The starting design is a nanobody of 118 residues, set against a helix-turn-helix protein from Bacteroidota, possibly a single domain of it.

Starting design: EVQLVESGGGLVQPGGSLTLSCAASGFTSSIEVMAWYRQAPGKKRELVAGVTRDGLIFYMDSVKGRFTISRDNAKNSVYLQMNSLRAEDTAVYYCAARDSANLWKAYWGQGTLVTVSS

Target: MTEENTFLYSIGRNIAKLRRKKGLSQLDVCAEIKMEKPNLSSIENGRQNVTSLTLLKIAKAIGVEVKEFFEI

Co-folded model of the target and the binder:
Amino acid sequence: MTEENTFLYSIGRNIAKLRRKKGLSQLDVCAEIKMEKPNLSSIENGRQNVTSLTLLKIAKAIGVEVKEFFEI
Amino acid sequence: EVQLVESGGGLVQPGGSLTLSCAASGFTSSIEVMAWYRQAPGKKRELVAGVTRDGLIFYMDSVKGRFTISRDNAKNSVYLQMNSLRAEDTAVYYCAARDSANLWKAYWGQGTLVTVSS
Repeated sequence: MTEENTFLYSIGRNIAKLRRKKGLSQLDVCAEIKMEKPNLSSIENGRQNVTSLTLLKIAKAIGVEVKEFFEI
Repeated sequence: EVQLVESGGGLVQPGGSLTLSCAASGFTSSIEVMAWYRQAPGKKRELVAGVTRDGLIFYMDSVKGRFTISRDNAKNSVYLQMNSLRAEDTAVYYCAARDSANLWKAYWGQGTLVTVSS
């Protein structure tokens, strides 16, 4: 995969896009799941790995289903 | 080197069934997510179903009740049982996997063609 194609499939970009669509700041999500803001920022930018369980917590805080993070 | 090899595609009549398989090899870390995507001619690639290492399963709405995803961790394999097939299910089906070391990177297979036609 080229860098452009890898970017299109980034879970972190999907998290940020869906969060913004819901009108939520990073702090809103972090407060809900008791996460430090630098951690969510790193996750959304692809600098910090996550577990599928953490993805589920983030999805619930945003109000979306976890599958939406894997949609293209 | 990481490889994902799909099999099980073919020609089937409407209402028929197929089982797709995907065998993964070459991963040095556990595989966190395995999923099936499909791409019909002239369409965008779309998520069909996925399963996490912890057993969380998800489906696109149009396949719920007809398709079943399952996973064999011992064989590093994922399966898609496709029942009650329809013409709109015609597509190239791609296996995708993401390991625990870097969830941001998806590895893709080469795809297997499913054709649903009379």

Every structure here is modelled, and every verdict on binding is a prediction drawn from the modelled interface, not a measurement. Residues are numbered sequentially along each chain, not by an antibody scheme.

The nanobody uses both its CDR loops and its framework. Its V33, L47, F58 and R98 gather around target F70, while Y37, R45 and W108 meet target I72. Binder E32 hydrogen-bonds to target S52, and binder D61 forms a salt bridge with target K67. In CDR3, S100, L103 and W104 lie along the target loop around N49. Each variant is made from the best design so far, called the parent, and compared with it.

## V33L/L56M

Binder V33 rests against target F70, and binder L56 grazes target V66. Does V33L/L56M strengthen the binder's hold on the target?

No, predicted binding gets weaker. The variant cannot be placed reliably, so there are no new contacts to explain the loss, and either mutation could be responsible.

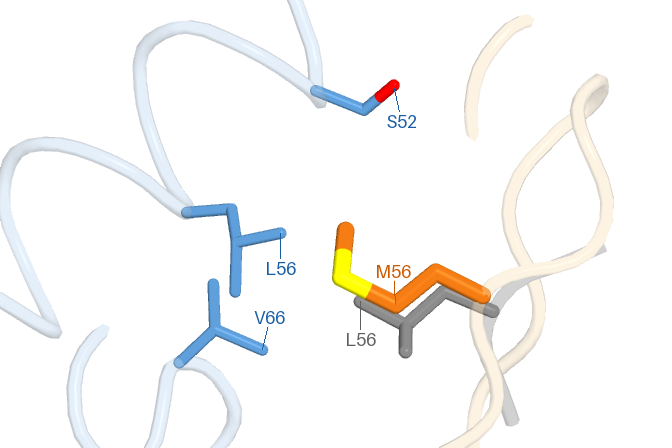
Binder L56M near target S52, L56 and V66, with the old side chain gray, the new one orange and the target's residues blue. The close-ups each come from a single predicted structure, whose polar contacts are dashed; the text follows the consensus of the predictions, so the two can differ.

## T52Q

Binder T52, in CDR2, sits against target S52. Does T52Q reduce affinity for the target?

Yes, predicted affinity falls sharply. No dependable binding arrangement emerges. Glutamine is longer and more flexible than threonine, and it may be hard to accommodate this close to the target helix.

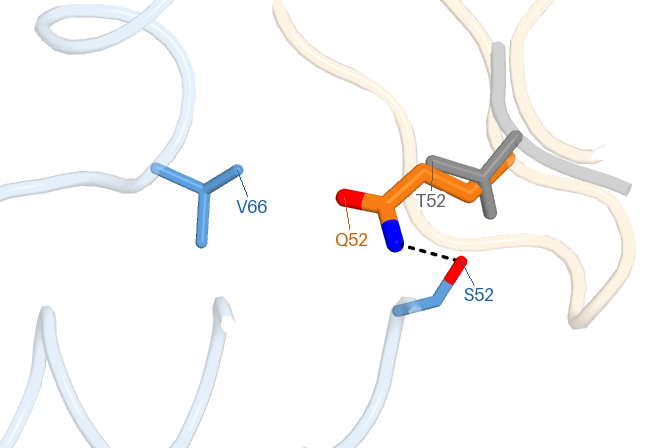
Binder T52Q with target S52 and V66.

## V33I/A101R

Binder V33 contacts target F70, while A101 in CDR3 only brushes target N49. Does the nanobody bind better with V33I/A101R?

No, it is predicted to bind about the same, and the parent stays. I33 keeps the contact with target F70, and R101 hydrogen-bonds through its backbone to target N49. Isoleucine, branched like valine, seems tolerated, and an added hydrogen bond need not bring a net gain.

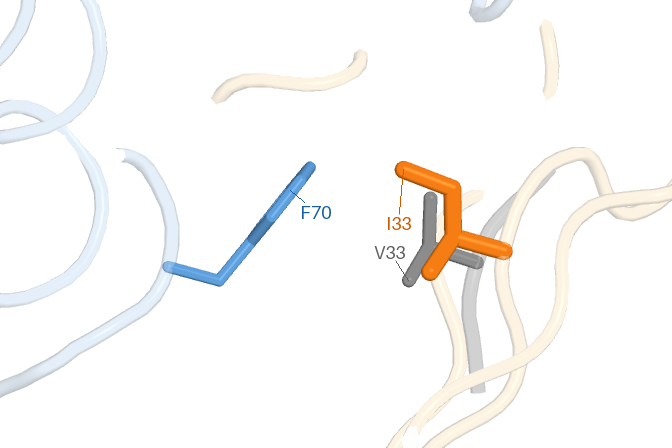
Binder V33I beside target F70.

## E32D/I57K

Binder E32 lies against target S52 and hydrogen-bonds to its side chain and backbone. Binder I57 has no lasting target contact. If E32D/I57K were the only difference from the parent, would binding remain the same?

No, it is predicted to increase, and both mutations are carried forward. D32 keeps the bonds to target S52 and also meets target T51, as binder L103 now does. The shorter acid may let the loops settle closer. K57 makes no steady contact, but an indirect contribution cannot be excluded.

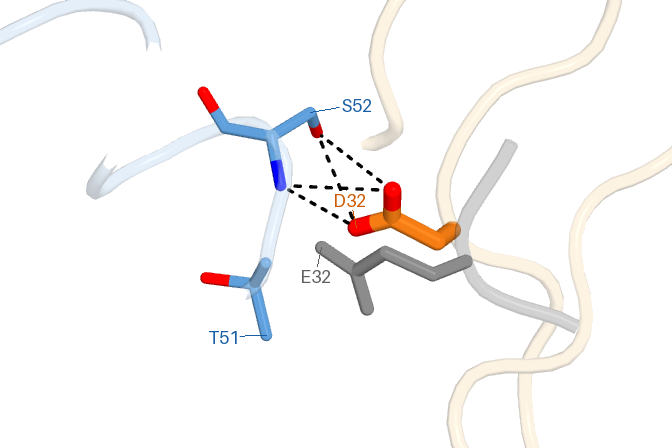
Binder E32D with target T51 and S52.

## D54L

Binder D54, in CDR2, leans on the hydrophobic target residue L53. Does D54L compromise recognition of the target?

Yes, modelled recognition is badly compromised. L54 still touches target L53, but binder L103 loses its backbone hydrogen bond to target N49. Pairing leucines looks attractive, yet the aspartate may be supporting the shape of the CDR2 turn. The local contacts do not explain so large a loss.

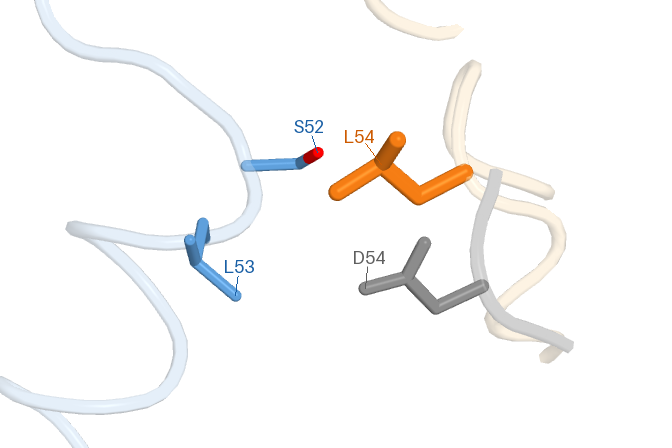
Binder D54L near target S52 and L53.

## D32E/T52S

Binder D32 touches target T51 and hydrogen-bonds to target S52, which binder T52 also contacts. Does D32E/T52S make this a better or a worse binder?

A worse one, by prediction. E32 retains only the bond to the backbone of target S52, while the binder's new serine bonds to that residue's side chain. Binder L56 and L103 lose their contacts with target L56 and T51, respectively. Looser packing may be the cost, though it cannot be assigned to either mutation.

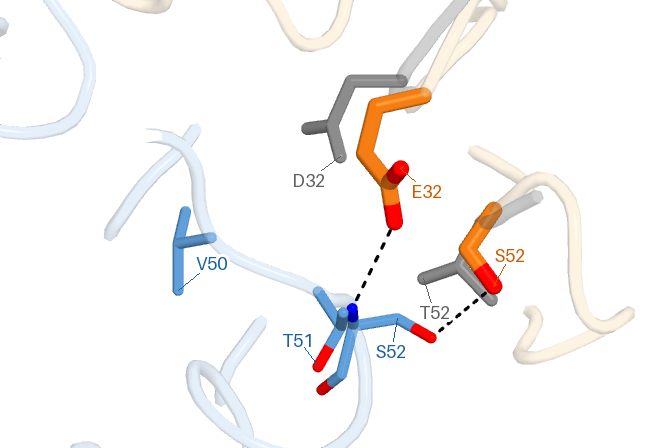
Binder D32E/T52S with target V50, T51 and S52, the old binder laid onto the new pose.

## T52Q/A106S

Binder T52 meets target S52, and A106 in CDR3 skims target N5 and L8. Does T52Q/A106S strengthen the binder's hold?

No, computed binding weakens. Q52 hydrogen-bonds to target S52, as binder D54 now does, and S106 bonds to the backbone of target E4 and touches target F7. But the binder shifts, breaking the bonds from its D32 to the target S52 side chain and from its Y59 backbone to target K67. The new bonds seem a poor trade for the old.

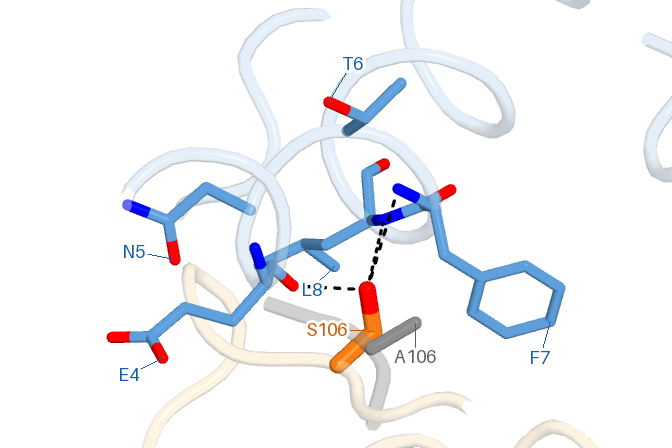
Binder A106S with target E4 through L8, the old binder laid onto the new pose.

## R53W

Binder R53, in CDR2, makes no consistent contact with the target. Does R53W reduce affinity?

Yes, affinity is predicted to decrease. W53 only just reaches target S52. Meanwhile, binder L103 loses its bond to target N49 and its contact with T51, and binder W104 leaves target Q48. The bulky ring apparently finds little to bury itself against and disturbs the fit of CDR3.

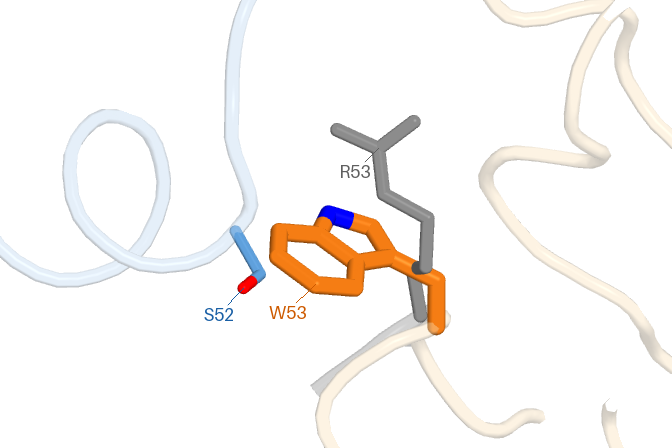
Binder R53W near target S52, the old binder laid onto the new pose.

## D32S/V33F

In CDR1, D32 bonds to target S52 and touches T51, while V33 sits on target F70. Does the nanobody bind better with D32S/V33F?

No, predicted binding is far worse. F33 reaches target I11 and L55 as well as F70, but S32 merely brushes target N49. The binder moves, and its Y59 loses the bond to target K67. Removing the acid, wedging in a large ring, or both may outweigh the wider hydrophobic contact.

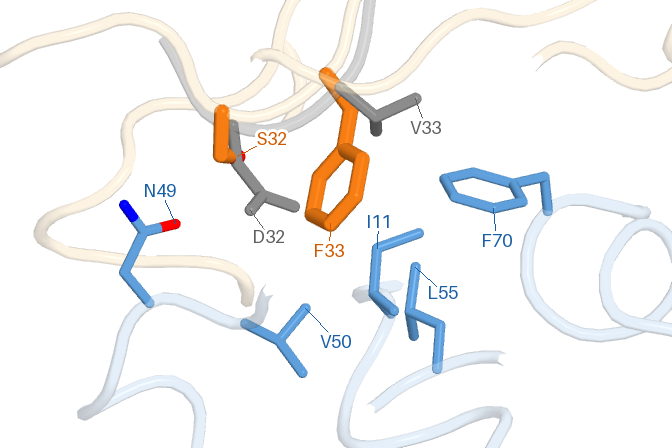
Binder D32S/V33F with target I11, N49, V50, L55 and F70, the old binder laid onto the new pose.

## F58I

Binder F58 lies across target V66, K67 and F70. With F58I as the only change, would binding remain the same?

No, it is expected to drop steeply, and the variant finds no convincing position on the target. Isoleucine is hydrophobic too, which suggests that this patch needs the broad, flat surface of phenylalanine.

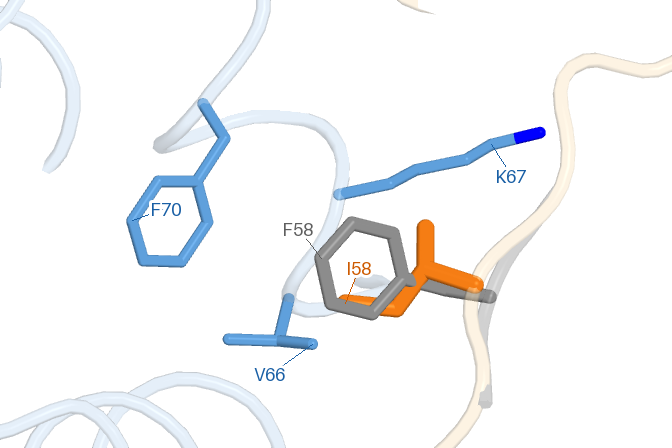
Binder F58I with target V66, K67 and F70, the variant laid onto the earlier design's pose.

## F58H

The same binder ring, covering target V66, K67 and F70, now becomes histidine. Does F58H compromise recognition?

Yes, predicted recognition suffers severely, again without a trustworthy placement. Histidine is flat and aromatic, but smaller and more polar. Taken with F58I, this suggests that shape and hydrophobicity both matter here.

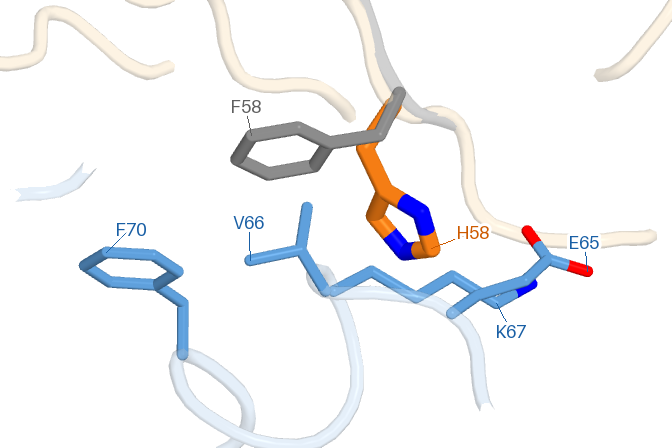
Binder F58H with target E65, V66, K67 and F70, the variant laid onto the earlier design's pose.

## T52Q/L103N

Binder T52 touches target S52. Binder L103 lies along target N49, V50 and T51, with a backbone hydrogen bond to N49. Is the binder better or worse with T52Q/L103N?

It is predicted to be far worse. N103 keeps only a faint contact with target G46. Binder Q52 and D54 bond to target S52, while binder D32 loses its bond to that side chain and binder Y59 lets go of target K67. Losing leucine's packing probably hurts, but T52Q is already damaging alone in the starting design.

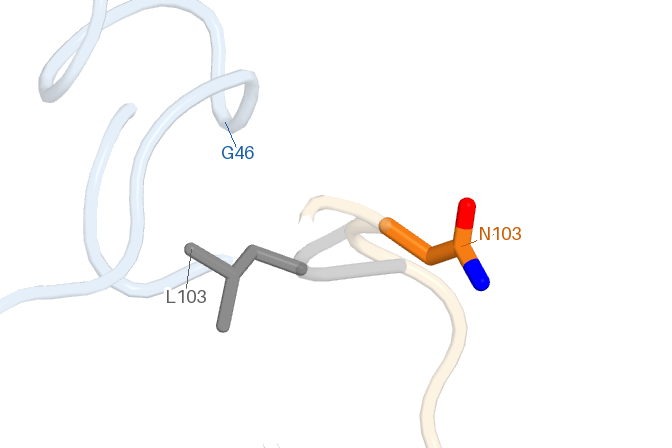
Binder L103N near target G46, the old binder laid onto the new pose.

## L56I/K105S

Binder L56 rests on the target's own L56, and binder K105 lightly touches target N5 and L8. Does L56I/K105S strengthen the hold?

No, modelled binding gets weaker. I56 still meets target L56, and S105 has no stable contact. Binder R98 and W104 even gain contacts with target F7 and R47, respectively, so the contacts offer no clear explanation.

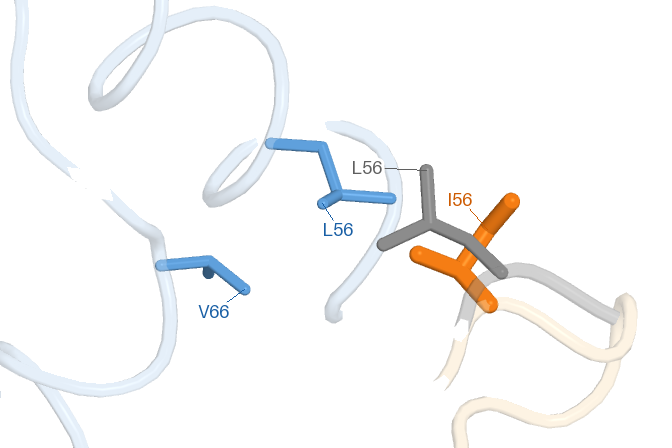
Binder L56I beside target L56 and V66.

## D32R

Binder D32 nestles against target T51 and S52, bonding to the serine's backbone and side chain. Does D32R reduce affinity?

Yes, computed affinity drops a long way. R32 bonds to the backbone of target V50 instead. The binder shifts, and its Y59 and L103 lose their backbone bonds to target K67 and N49. A carboxylate accepts hydrogen bonds, whereas arginine's long, positive side chain donates them, so it probably cannot fill the same role.

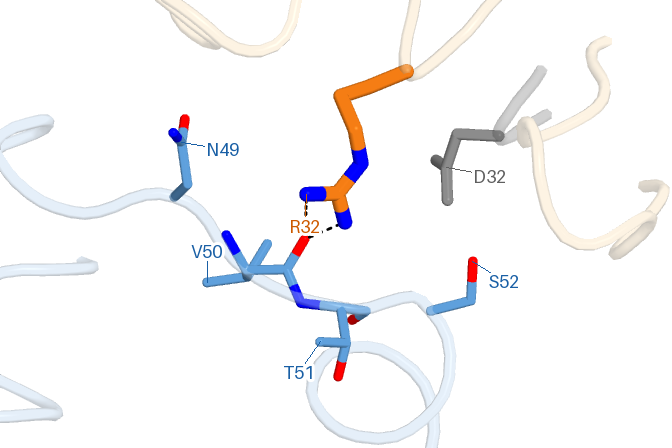
Binder D32R with target N49, V50, T51 and S52.

## R98L

In the current parent, R98 at the base of CDR3 hydrogen-bonds to target N49 and the backbone of V50. Does the nanobody bind better with R98L?

Yes, it is predicted to bind better, and this variant becomes the parent. L98 settles against target F7 and F70, and CDR3 changes partners. Binder L103 gives up its bond to target N49 and its contact with T51, but gains target L8. The backbones of binder L103 and W104 both bond to target T6, while binder T52 leaves target S52. Leucine probably suits the aromatic patch better than a charged side chain, letting CDR3 engage the target's N-terminal segment.

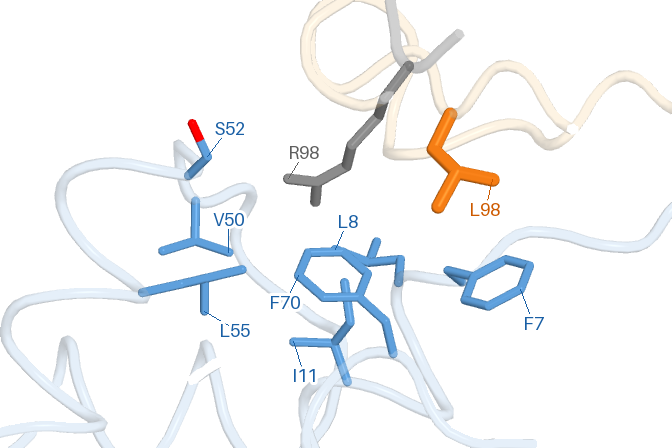
Binder R98L with target F7, L8, I11, L55 and F70.

## D32E/K105R

Binder D32 still bonds to the side chain and backbone of target S52, and binder K105 grazes target N5 and T6. If D32E/K105R were the only difference, would binding remain the same?

Yes, predicted binding is about the same, so the parent is kept. E32 holds the side chain of target S52 but loses the backbone bond. R105 stays peripheral, and binder W104 gains a hydrogen bond to target N49. Both mutations preserve charge, and in this setting either acid appears workable at position 32.

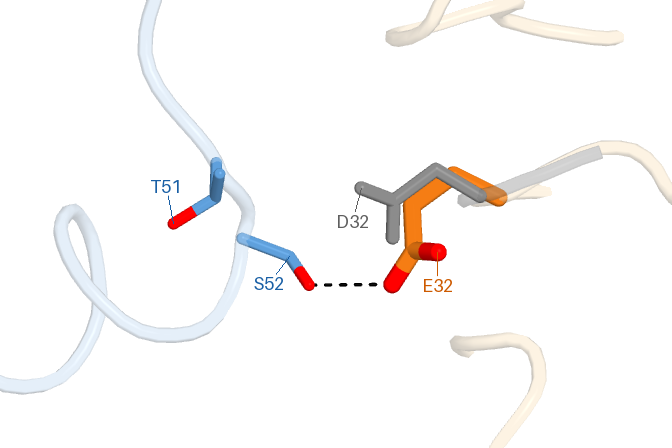
Binder D32E beside target T51 and S52.

## W104L

Binder W104 is now surrounded by target F7, L8, I11, T51, S52, L55 and F70. Its backbone bonds to target T6 and F7, and its ring to the backbone of target V50. Does W104L compromise recognition?

Yes, modelled recognition is greatly impaired. L104 only skims target L8 and N49, the binder shifts, and its L103 loses target T6 and L8. A new salt bridge from binder R45 to target E3 does not compensate. Leucine is probably too small for the pocket, and its side chain cannot donate a hydrogen bond.

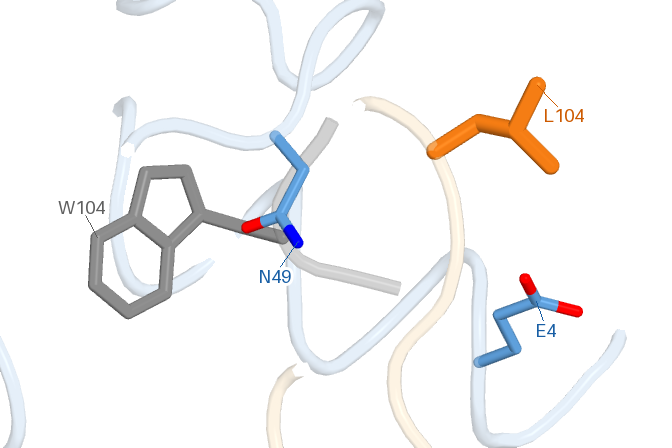
Binder W104L with target E4 and N49, the old binder laid onto the new pose.

## W104F/A106L

Binder W104 fills that same pocket, while binder A106 touches target F7 and pairs backbone to backbone with target N5. Does W104F/A106L give a better or a worse binder?

A far worse one, as computed. F104 contacts only target L8, and L106 keeps target F7 but loses the N5 bond. Binder Y37, R45 and L103 lose contacts with target F7, I72 and T6, respectively. Phenylalanine may lack the reach and ring NH that the pocket favors, though A106L could share the blame.

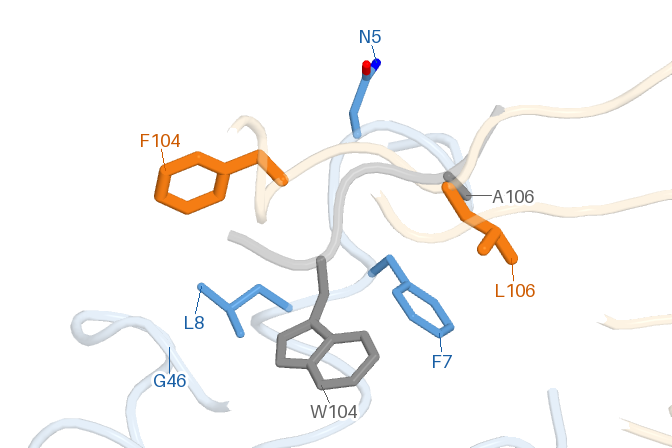
Binder W104F/A106L with target N5, F7, L8 and G46, the old binder laid onto the new pose.

## F58H/A106Y

Binder F58 covers target V66, K67 and F70, and binder A106 sits against target N5 and F7. Does F58H/A106Y strengthen the hold?

No, predicted binding is much weaker, and the complex cannot be modelled with confidence. F58H alone has a similar effect on an earlier parent and may account for this result, which leaves the tyrosine's role unknown.

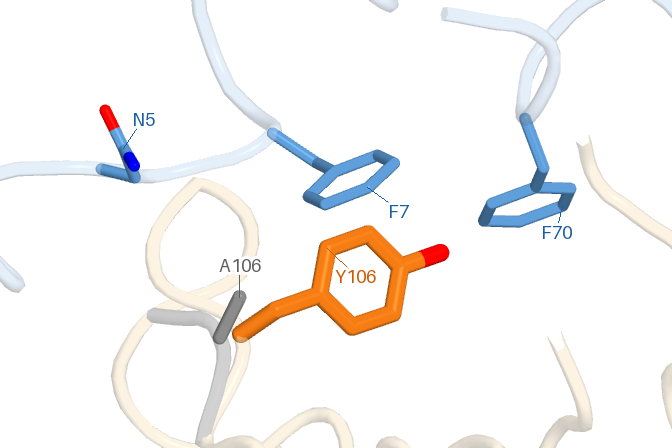
Binder A106Y with target N5, F7 and F70, the variant laid onto the earlier design's pose.

## What this target favors

The best design carries E32D/I57K/R98L. It is predicted to bind far better than the starting design, with moderate confidence in its modelled interface.

Final design: EVQLVESGGGLVQPGGSLTLSCAASGFTSSIDVMAWYRQAPGKKRELVAGVTRDGLKFYMDSVKGRFTISRDNAKNSVYLQMNSLRAEDTAVYYCAALDSANLWKAYWGQGTLVTVSS

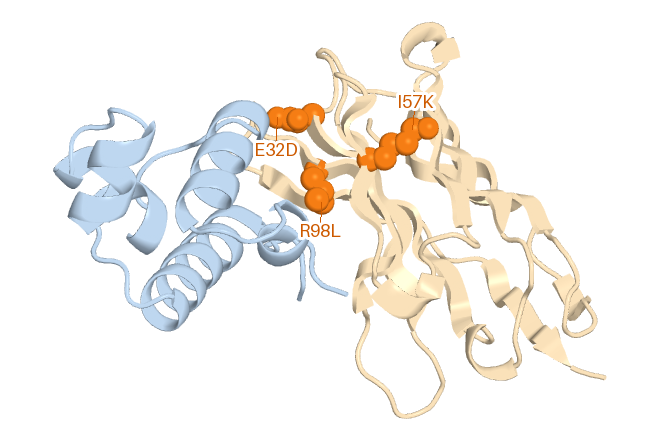
The whole final complex, with the target pale blue, the binder pale orange and the side chains that differ from the start as orange spheres.

The predictions favor a hydrophobic core around target F7 and F70. On the binder, that means leucine over arginine at 98, tryptophan at 104, phenylalanine at 58 and a compact branched residue, valine or isoleucine, at 33. Framework residues Y37, R45, L47 and W108 cover the target's C-terminal end, though no variant tests them.

Around that core, the predictions favor an acid at binder position 32 to hydrogen-bond with target S52, and a CDR3 backbone that bonds along target N5 to F7. Binder D61 and K64 add salt bridges to target K67 and E65, also untested. In CDR2, the models favor keeping T52, R53 and D54 even though they make little direct contact.

The changes to avoid, on these predictions, are smaller or more polar replacements for binder F58, smaller ones for W104, arginine at 32, glutamine at 52 and hydrophobic substitutions at 53 or 54. New contacts deserve particular caution when they come at the price of the binder's existing hydrogen bonds to target S52 and K67.